# Designing an antibody Fv against a bacterial BRCT domain-containing protein

The target, a bacterial BRCT domain-containing protein: MKQLGIEPKGEKISAKTRAQLAFAGKTFVLTGTLPSMTREEASAKIEALGGRVTGSVSKKTDYVLAGSEAGSKLEKAKELDVKIIDEAEFRKML

The starting Fv, numbered sequentially along each chain: VH: EVKLLESGPGLVQPSQTLSLTCTVSGFSVSRYIVSWVRQPPGKGLEWIAAILPLDVEAYNSALKSRLSINRDTSKSQVFLKMNSLQTEDTAIYFCTRQFNVDSPPYWGPGTMVTVSS VL: DIQMTQSPPSLSASLGDKVTITCQASQDVRHWLAWYQQKPGKAPRQLIRYADELGLGTPSRFSGSGSGRDFSFSISNVASEDIASYYCLQENPPGTFGAGTKLEIK

A model of the two together, with the target as the first chain:
């Protein structure tokens, strides 16, 4: 099973020979400041692998990707029992 | 205001290559998923291809050997090529932007492509 | 590719009826399913997103439900302006439309 590597701007990753992208059907909410990537970079990686980024945490949310100084979205994730991951965990899923 | 507009050749012959352009305004083609959907006359909708952020490409598996999609962000355009056209490829071709976060989807009006000798 | 089985292929309804259309996915698509309305000669219009959320400007008599593999779309109080074809779309790339349902009013 190949793991798709996603580099910064300019990389092309084709799904032509594979059945599904790694984040197909997965919904993320981003909150706080990530150590080594911007929210825009994280969003692009998520969407490039078939995921979606939404602005609000709900029971449909698969992951909250939380950085430092995460606010009310992190509290909502705890309330709804939504899985919370940090950037290191996120990178292992790429 | 978000808009998408398809342009293409109208009439083409079998075995030729179809080239379609989706020209957009009101958003960056590099930040949204732009897809192509076709509809043969009197038939249903068929999803055929998309280009995702970071230039990731996805294709309908039945058509993938004949398709390529790419974009030019500086021109605000997405392109679709389809090789080895057959009469069954006659359809209205739409480009569409999938929704993102708090933004709804948008569709072009479509462009008719007729494949006929 | 994920297959979408949409039923029924056509419906005939009276004004004021409630109608229901279903889609079944061959794989789990979670909530990434939309419902589209298409009137003759027009581009499709999204009525429902995320399986059950009304799109912008969608009248509340339209509704969607389901998750995973089994989805339903309903129109309560069918009106003459609802004459159209209806399609589900699963949105995990590569996307897949259902075959469509043509709604006619008696």
């Amino acid at each position: 099973m190949k793991q798709l590597g996603i580099e910064p701007k300019g990389e092309k990753i084709s799904a032509k020979t594979r059945a599904q992208l790694a984040f197909a059907g997965k919904t993320f909410v981003l909150t706080g400041t990530l150590p080594s990537m911007t929210r825009e970079e994280a969003s692009a990686k998520i969407e490039a692998l078939g995921g979606r980024v939404t602005g609000s945490v709900s029971k449909k949310t698969d992951y909250v990707l939380a950085g430092s100084e995460a606010g009310s979205k992190l509290e909502k994730a705890k309330e709804l029992d939504v899985k919370i991951i940090d950037e290191a965990e996120f990178r292992k899923m790429l | 205001e978000v808009k998408l507009l398809e342009s293409g050749p109208g009439l083409v012959q079998p075995s030729q290559t179809l080239s379609l352009t989706c020209t957009v305004s009101g958003f960056s083609v590099s930040r949204y998923i732009v897809s192509w959907v076709r509809q043969p006359p009197g038939k249903g909708l068929e999803w055929i291809a998309a280009i995702l952020p970071l230039d990731v490409e996805a294709y309908n598996s039945a058509l993938k050997s004949r398709l390529s999609i790419n974009r030019d962000t500086s021109k605000s355009q997405v392109f679709l090529k389809m090789n080895s056209l057959q009469t069954e490829d006659t359809a209205i071709y739409f480009c569409t932007r999938q929704f993102n976060v708090d933004s709804p989807p948008y569709w072009g009006p479509g462009t008719m492509v007729t494949v006929s000798s | 590719d994920i297959q979408m089985t949409q039923s029924p292929p056509s419906l005939s309804a009276s004004l004021g009826d409630k109608v229901t259309i279903t889609c079944q996915a061959s794989q789990d698509v979670r909530h990434w399913l939309a419902w589209y309305q298409q009137k003759p000669g027009k581009a499709p219009r999204q009525l429902i997103r995320y399986a059950d959320e009304l799109g912008l400007g969608t009248p509340s008599r339209f509704s969607g439900s389901g998750s995973g593999r089994d989805f339903s779309f309903s129109i309560s109080n069918v009106a003459s302006e609802d004459i159209a074809s209806y399609y589900c779309l699963q949105e995990n790339p590569p996307g897949t439309f259902g075959a469509g349902t043509k709604l006619e009013i008696k």

All structures and binding effects here come from computation, not from measurement.

## Light His31Asp

What does light His31Asp do to affinity for the target? It sharply lowers predicted affinity relative to the parent, the best design so far, and is dropped.

In CDR-L1, His31 rests against target Lys60. Aspartate might seem a natural partner for lysine, but this design has no reliable pose. Light Asp52 and Glu53 already pair with Lys60, so another acid may crowd the site with negative charge.

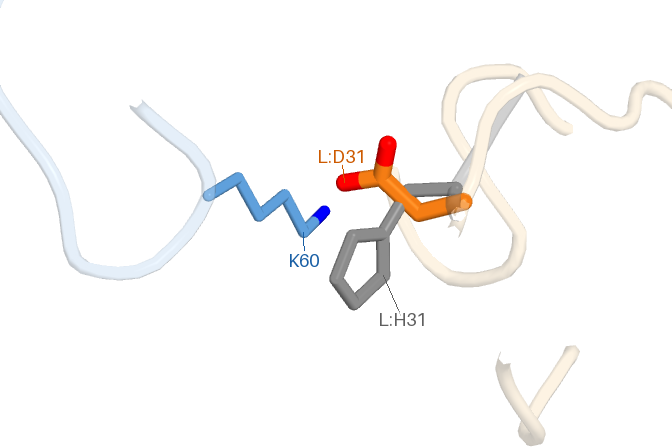
Light His31Asp, laid onto the parent's pose beside target Lys60, with the old side chain gray, the new one orange and the target's residues blue. The close-ups each come from a single predicted structure, whose polar contacts are dashed; a bond that most other predictions lack is treated as absent in the text.

## Light Asp52Leu

What is the impact of light Asp52Leu on binding strength? Predicted strength falls steeply, so the parent stays.

Asp52, in CDR-L2, forms a salt bridge with target Lys60. Leucine cannot pair with a charge, and no dependable placement emerges for this design. The parent's pose probably relies on a polar residue here.

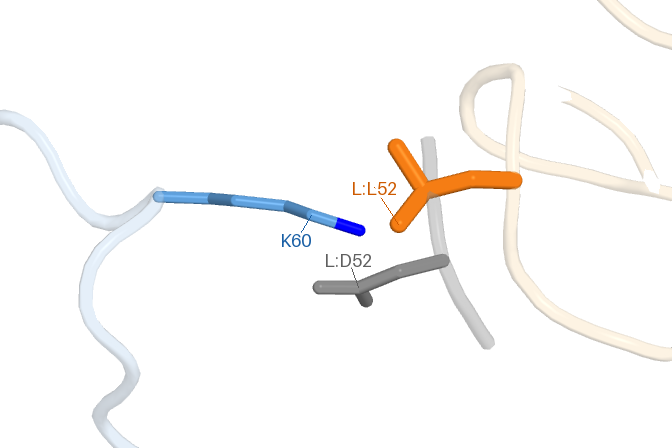
Light Asp52Leu with target Lys60.

## Light Pro93Trp

Does the light Pro93Trp design bind more tightly than the parent? No, predicted binding is essentially unchanged, and the change is not kept.

Pro93, in CDR-L3, has no consistent contact with the target. Tryptophan only grazes target Arg18 and Gly50, while light Glu91 settles against target Arg52. The large ring seems to find room but little to grip.

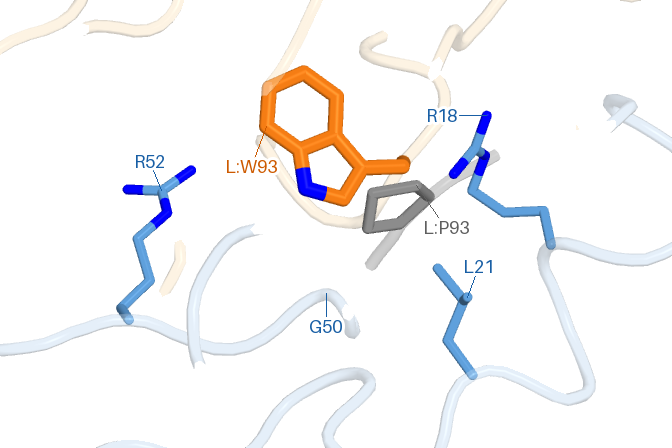
Light Pro93Trp with target Arg18, Leu21, Gly50 and Arg52.

## Heavy Val101Pro

Does heavy Val101Pro help or hurt? Neither, by prediction, and valine stays.

Val101, in CDR-H3, lies against target loop residues Thr54 and Gly55. Proline lies against target Val53 and Thr54 instead. One compact nonpolar side chain replaces another, apparently an even trade.

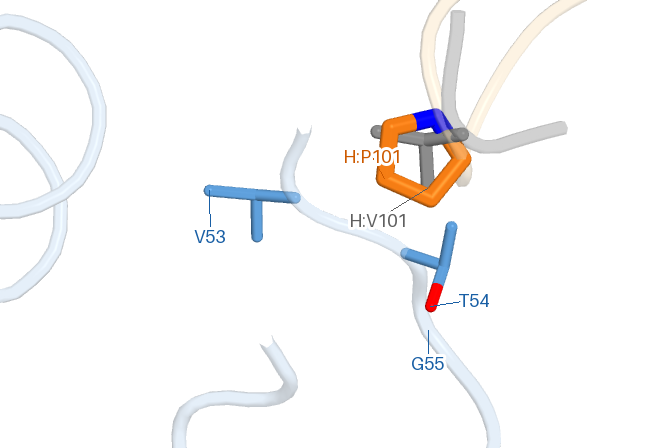
Heavy Val101Pro with target Val53, Thr54 and Gly55.

## Heavy Phe99Ala

What does heavy Phe99Ala do to affinity? It lowers computed affinity, so the parent stands.

At this CDR-H3 position, both phenylalanine and alanine only brush target Arg52, so the contacts do not explain the loss. Alanine may remove support for the loop while offering no new interaction in return.

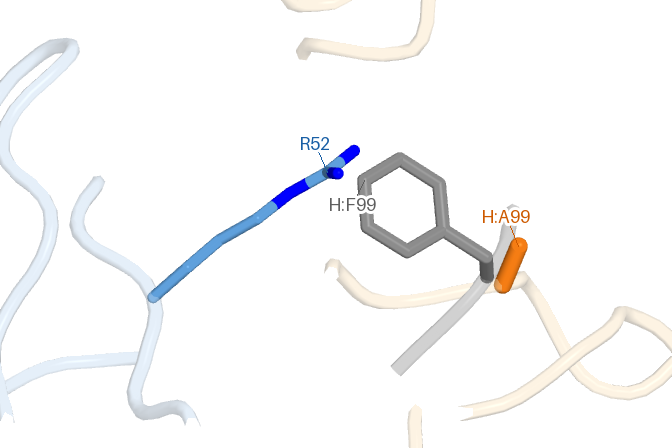
Heavy Phe99Ala with target Arg52.

## Heavy Leu52Asn

How does heavy Leu52Asn affect binding strength? Modelled strength decreases greatly, and the change is discarded.

Leu52, in CDR-H2, makes only glancing contact with target Glu47, yet with asparagine the Fv cannot be placed with confidence. Perhaps the hydrophobic leucine shapes its loop, positioning heavy Pro53, Leu54 and Val56 against the target helix.

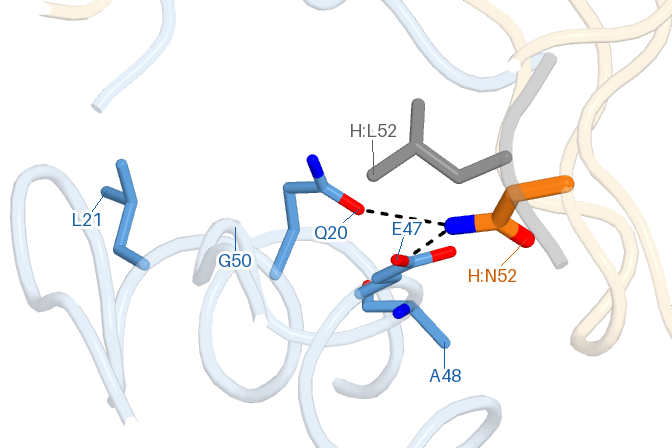
Heavy Leu52Asn with target Gln20, Leu21, Glu47, Ala48 and Gly50.

## Heavy Val56Lys

Does heavy Val56Lys give tighter binding than the parent? No, predicted binding is weaker, and valine stays.

Val56, in CDR-H2, sits on target Ile13 and Ala48. Lysine keeps those contacts and adds a salt bridge with target Glu11. An exposed ion pair often yields little, and here it may not repay the cost of putting a flexible, charged side chain on a nonpolar patch.

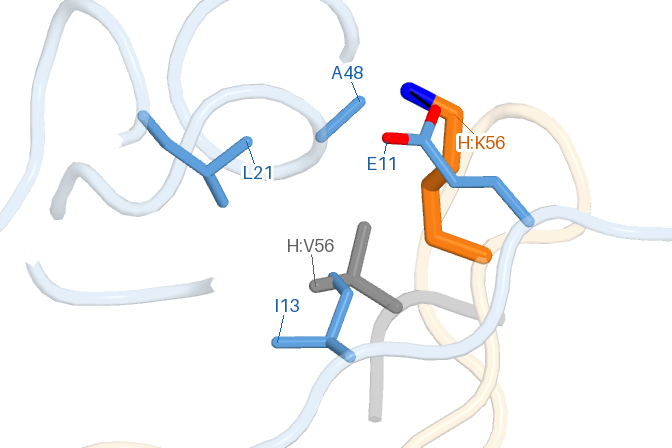
Heavy Val56Lys with target Glu11, Ile13, Leu21 and Ala48.

## Light Glu91Tyr

Does light Glu91Tyr help or hurt? It hurts predicted binding badly and is set aside.

Glu91, in CDR-L3, only just reaches target Arg52, but the charges are complementary. The tyrosine design has no trustworthy pose. Lost attraction and added bulk are both plausible causes, and this change cannot separate them.

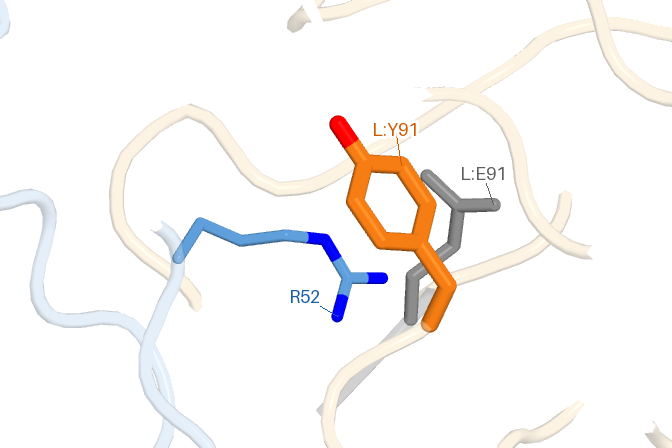
Light Glu91Tyr, laid onto the parent's pose, with target Arg52.

## Heavy Pro53Leu

What happens to affinity with heavy Pro53Leu? Predicted affinity drops, so proline stays.

At this CDR-H2 position, proline and leucine both press against Ala44 and Glu47 on the target helix. Heavy Lys64 and Leu67 even gain backbone hydrogen bonds to target Lys12. The contacts therefore leave the drop unexplained, though proline's rigidity may help hold the loop in shape.

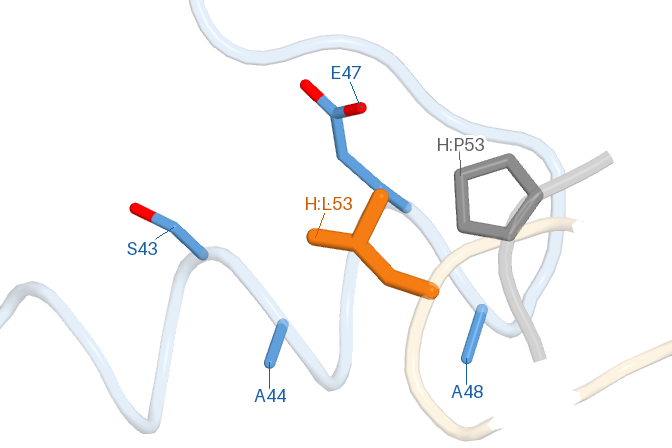
Heavy Pro53Leu with target Ser43, Ala44, Glu47 and Ala48.

## Heavy Tyr59Trp

What is the impact of heavy Tyr59Trp on binding strength? Computed strength is about the same, and the parent is retained.

Tyr59, in CDR-H2, makes no lasting target contact, whereas tryptophan leans on target Lys12. Covering part of a mobile loop lysine seems to add little.

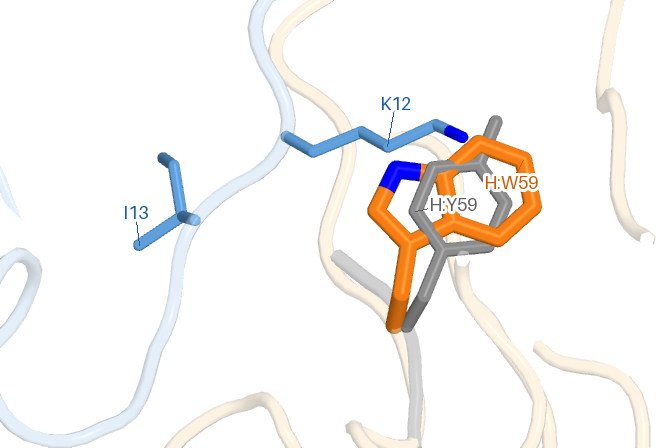
Heavy Tyr59Trp with target Lys12 and Ile13, the parent laid onto the new pose.

## Heavy Val101Gly

Does the heavy Val101Gly design bind more tightly than the parent? Yes, it is predicted to, and it becomes the new parent.

Valine's packing on target Thr54 and Gly55 gives way to a hydrogen bond between the backbones of glycine and target Val53. Heavy Asn100 gains a hydrogen bond to target Glu47, light Tyr50 gains one to target Thr27, and heavy Val56 reaches target Glu11. Glycine probably lets CDR-H3 approach more closely, which the bulkier, more constrained valine and proline would hinder.

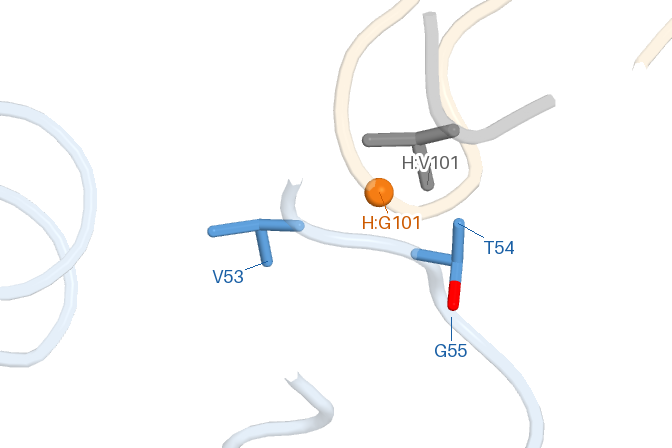
Heavy Val101Gly with target Val53, Thr54 and Gly55.

## Heavy Leu54Glu

Does heavy Leu54Glu help or hurt? Neither, in the model, so the Gly101 parent continues unaltered.

Leu54, in CDR-H2, touches target Pro8 and Ala48. Glutamate swaps Pro8 for target Lys9, keeping Ala48 and a backbone hydrogen bond with target Gly10. Heavy Arg31 and Tyr32 gain contacts with target Glu41 and Glu40, respectively, while heavy Val56 loses target Glu11. The gains and losses appear to cancel.

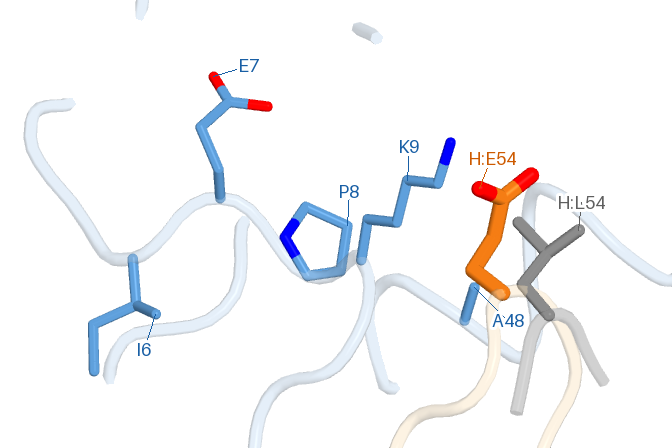
Heavy Leu54Glu with target Ile6, Glu7, Pro8, Lys9 and Ala48.

## Heavy Ala58Arg

What does heavy Ala58Arg do to affinity? It reduces predicted affinity and is not carried forward.

Ala58, in CDR-H2, skims target Ile13. Arginine finds no steady partner, and the Fv shifts. Heavy Val56 leaves Ile13, and heavy Glu57 loses its backbone hydrogen bonds with target Glu11 and Ile13. This disruption seems to outweigh new contacts from heavy Tyr32 to target Glu40 and heavy Asp102 to target Lys73.

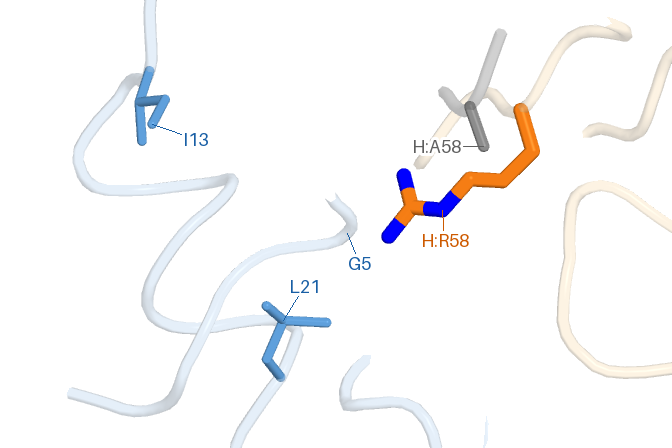
Heavy Ala58Arg with target Gly5, Ile13 and Leu21.

## Heavy Asn100Arg

How does heavy Asn100Arg affect binding strength? Predicted strength increases, and this design, which keeps Gly101, becomes the parent.

Asn100, in CDR-H3, hydrogen-bonds to target Glu47. Arginine forms a salt bridge there and also lies along target Ser43 and Val53, so its charge and length both appear useful. Heavy Arg31 and Tyr32 engage target Glu41 and Glu40. Some packing is lost: heavy Pro53 with target Glu47, heavy Val56 with target Glu11, and light Asn92 with target Arg18.

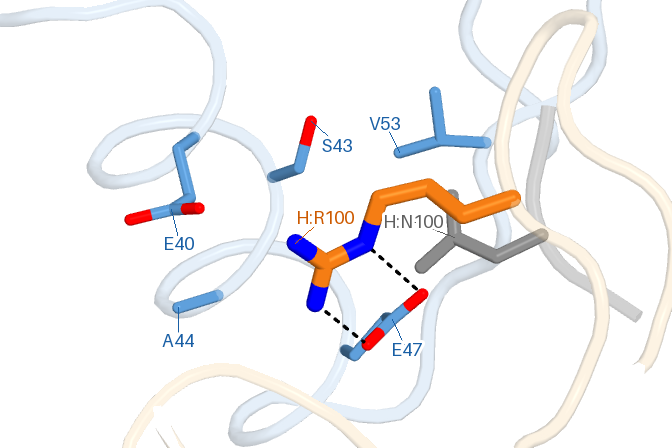
Heavy Asn100Arg with target Glu40, Ser43, Ala44, Glu47 and Val53.

## Heavy Glu57Lys

Is binding tighter with heavy Glu57Lys than with the parent? No, modelled binding hardly moves, and glutamate stays.

Glu57, in CDR-H2, shares a backbone hydrogen bond with target Ile13, while lysine instead rests on target Gly10. That a charge reversal matters so little suggests side-chain charge is unimportant here.

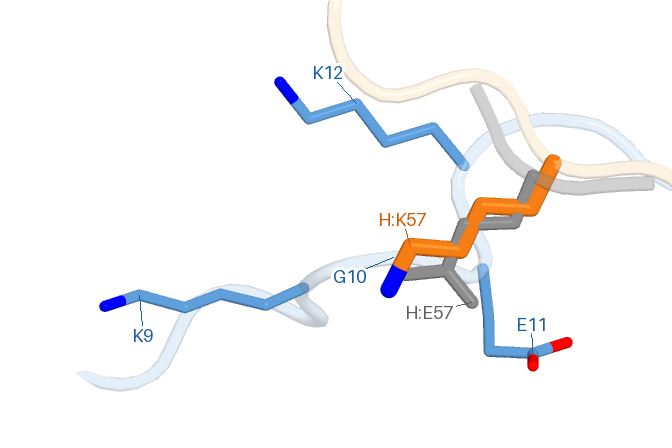
Heavy Glu57Lys with target Lys9, Gly10, Glu11 and Lys12.

## Heavy Phe99Ser

Does heavy Phe99Ser help or hurt? It helps predicted binding, and it joins Arg100 and Gly101 in the new parent.

In the Arg100 parent, Phe99 lies against target Arg52. Serine hydrogen-bonds to that residue through both backbone and side chain. Heavy Gln98 also meets Arg52, and light His31 and Trp32 reach target Thr27 and Lys26. In exchange, heavy Arg31 loses a salt bridge with target Glu40, and hydrogen bonds from heavy Gly101 to target Gly55 and light Tyr50 to target Thr27 disappear.

Serine's hydroxyl may explain why it fares better than alanine. However, alanine appears only in the starting loop, so the new neighbours could also matter.

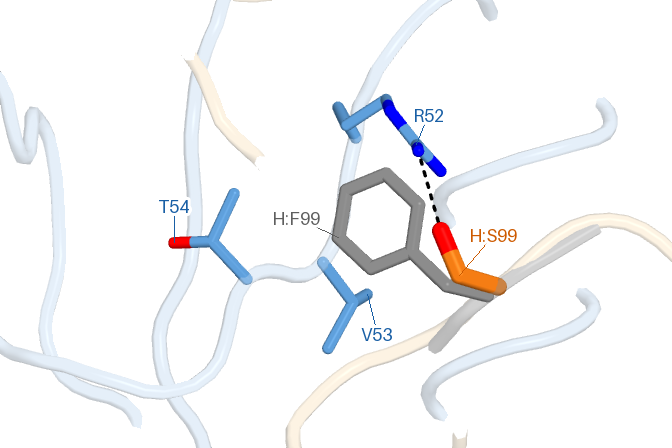
Heavy Phe99Ser with target Arg52, Val53 and Thr54.

## The resulting Fv

Which design is best overall? The one combining heavy Phe99Ser, Asn100Arg and Val101Gly, all in CDR-H3. It is predicted to bind far better than the starting Fv, with a confidently modelled interface.

Its sequence: VH: EVKLLESGPGLVQPSQTLSLTCTVSGFSVSRYIVSWVRQPPGKGLEWIAAILPLDVEAYNSALKSRLSINRDTSKSQVFLKMNSLQTEDTAIYFCTRQSRGDSPPYWGPGTMVTVSS VL: DIQMTQSPPSLSASLGDKVTITCQASQDVRHWLAWYQQKPGKAPRQLIRYADELGLGTPSRFSGSGSGRDFSFSISNVASEDIASYYCLQENPPGTFGAGTKLEIK

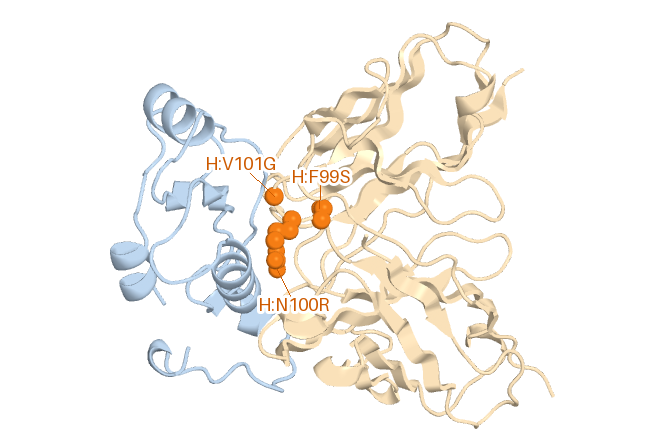
The whole final complex, with the target pale blue, the Fv pale orange and side chains that differ from the start as orange spheres.

## What does this target want from a binder?

The predictions favor a CDR-H3 that meets the target closely through polar contacts. That means a small hydrogen-bonding residue at heavy 99 for target Arg52, a long basic one at heavy 100 for target Glu47, and glycine at heavy 101 for the backbone of target Val53. Around them, heavy Arg31 and Tyr32 meet target Glu40 and Glu41, and heavy Asp102 pairs with target Lys73.

In CDR-H2, they favor keeping Leu52, a rigid Pro53, a nonpolar Val56 against target Ile13, and a small Ala58. In the light chain, they favor an acidic Glu91 for target Arg52, His31 beside target Lys60, and Asp52, although its salt bridge is absent from the final model. Light Trp32, never varied, covers target Gly25, Lys26, Gly51 and Arg52 and hydrogen-bonds to target Thr27.

The predictions argue against long, charged side chains at heavy 56 or 58, aspartate at light 31, and swapping the acids at light 52 or 91 for bulky neutral residues. Tryptophan at light 93 or heavy 59, glutamate at heavy 54 and lysine at heavy 57 are tolerated but bring no computed gain.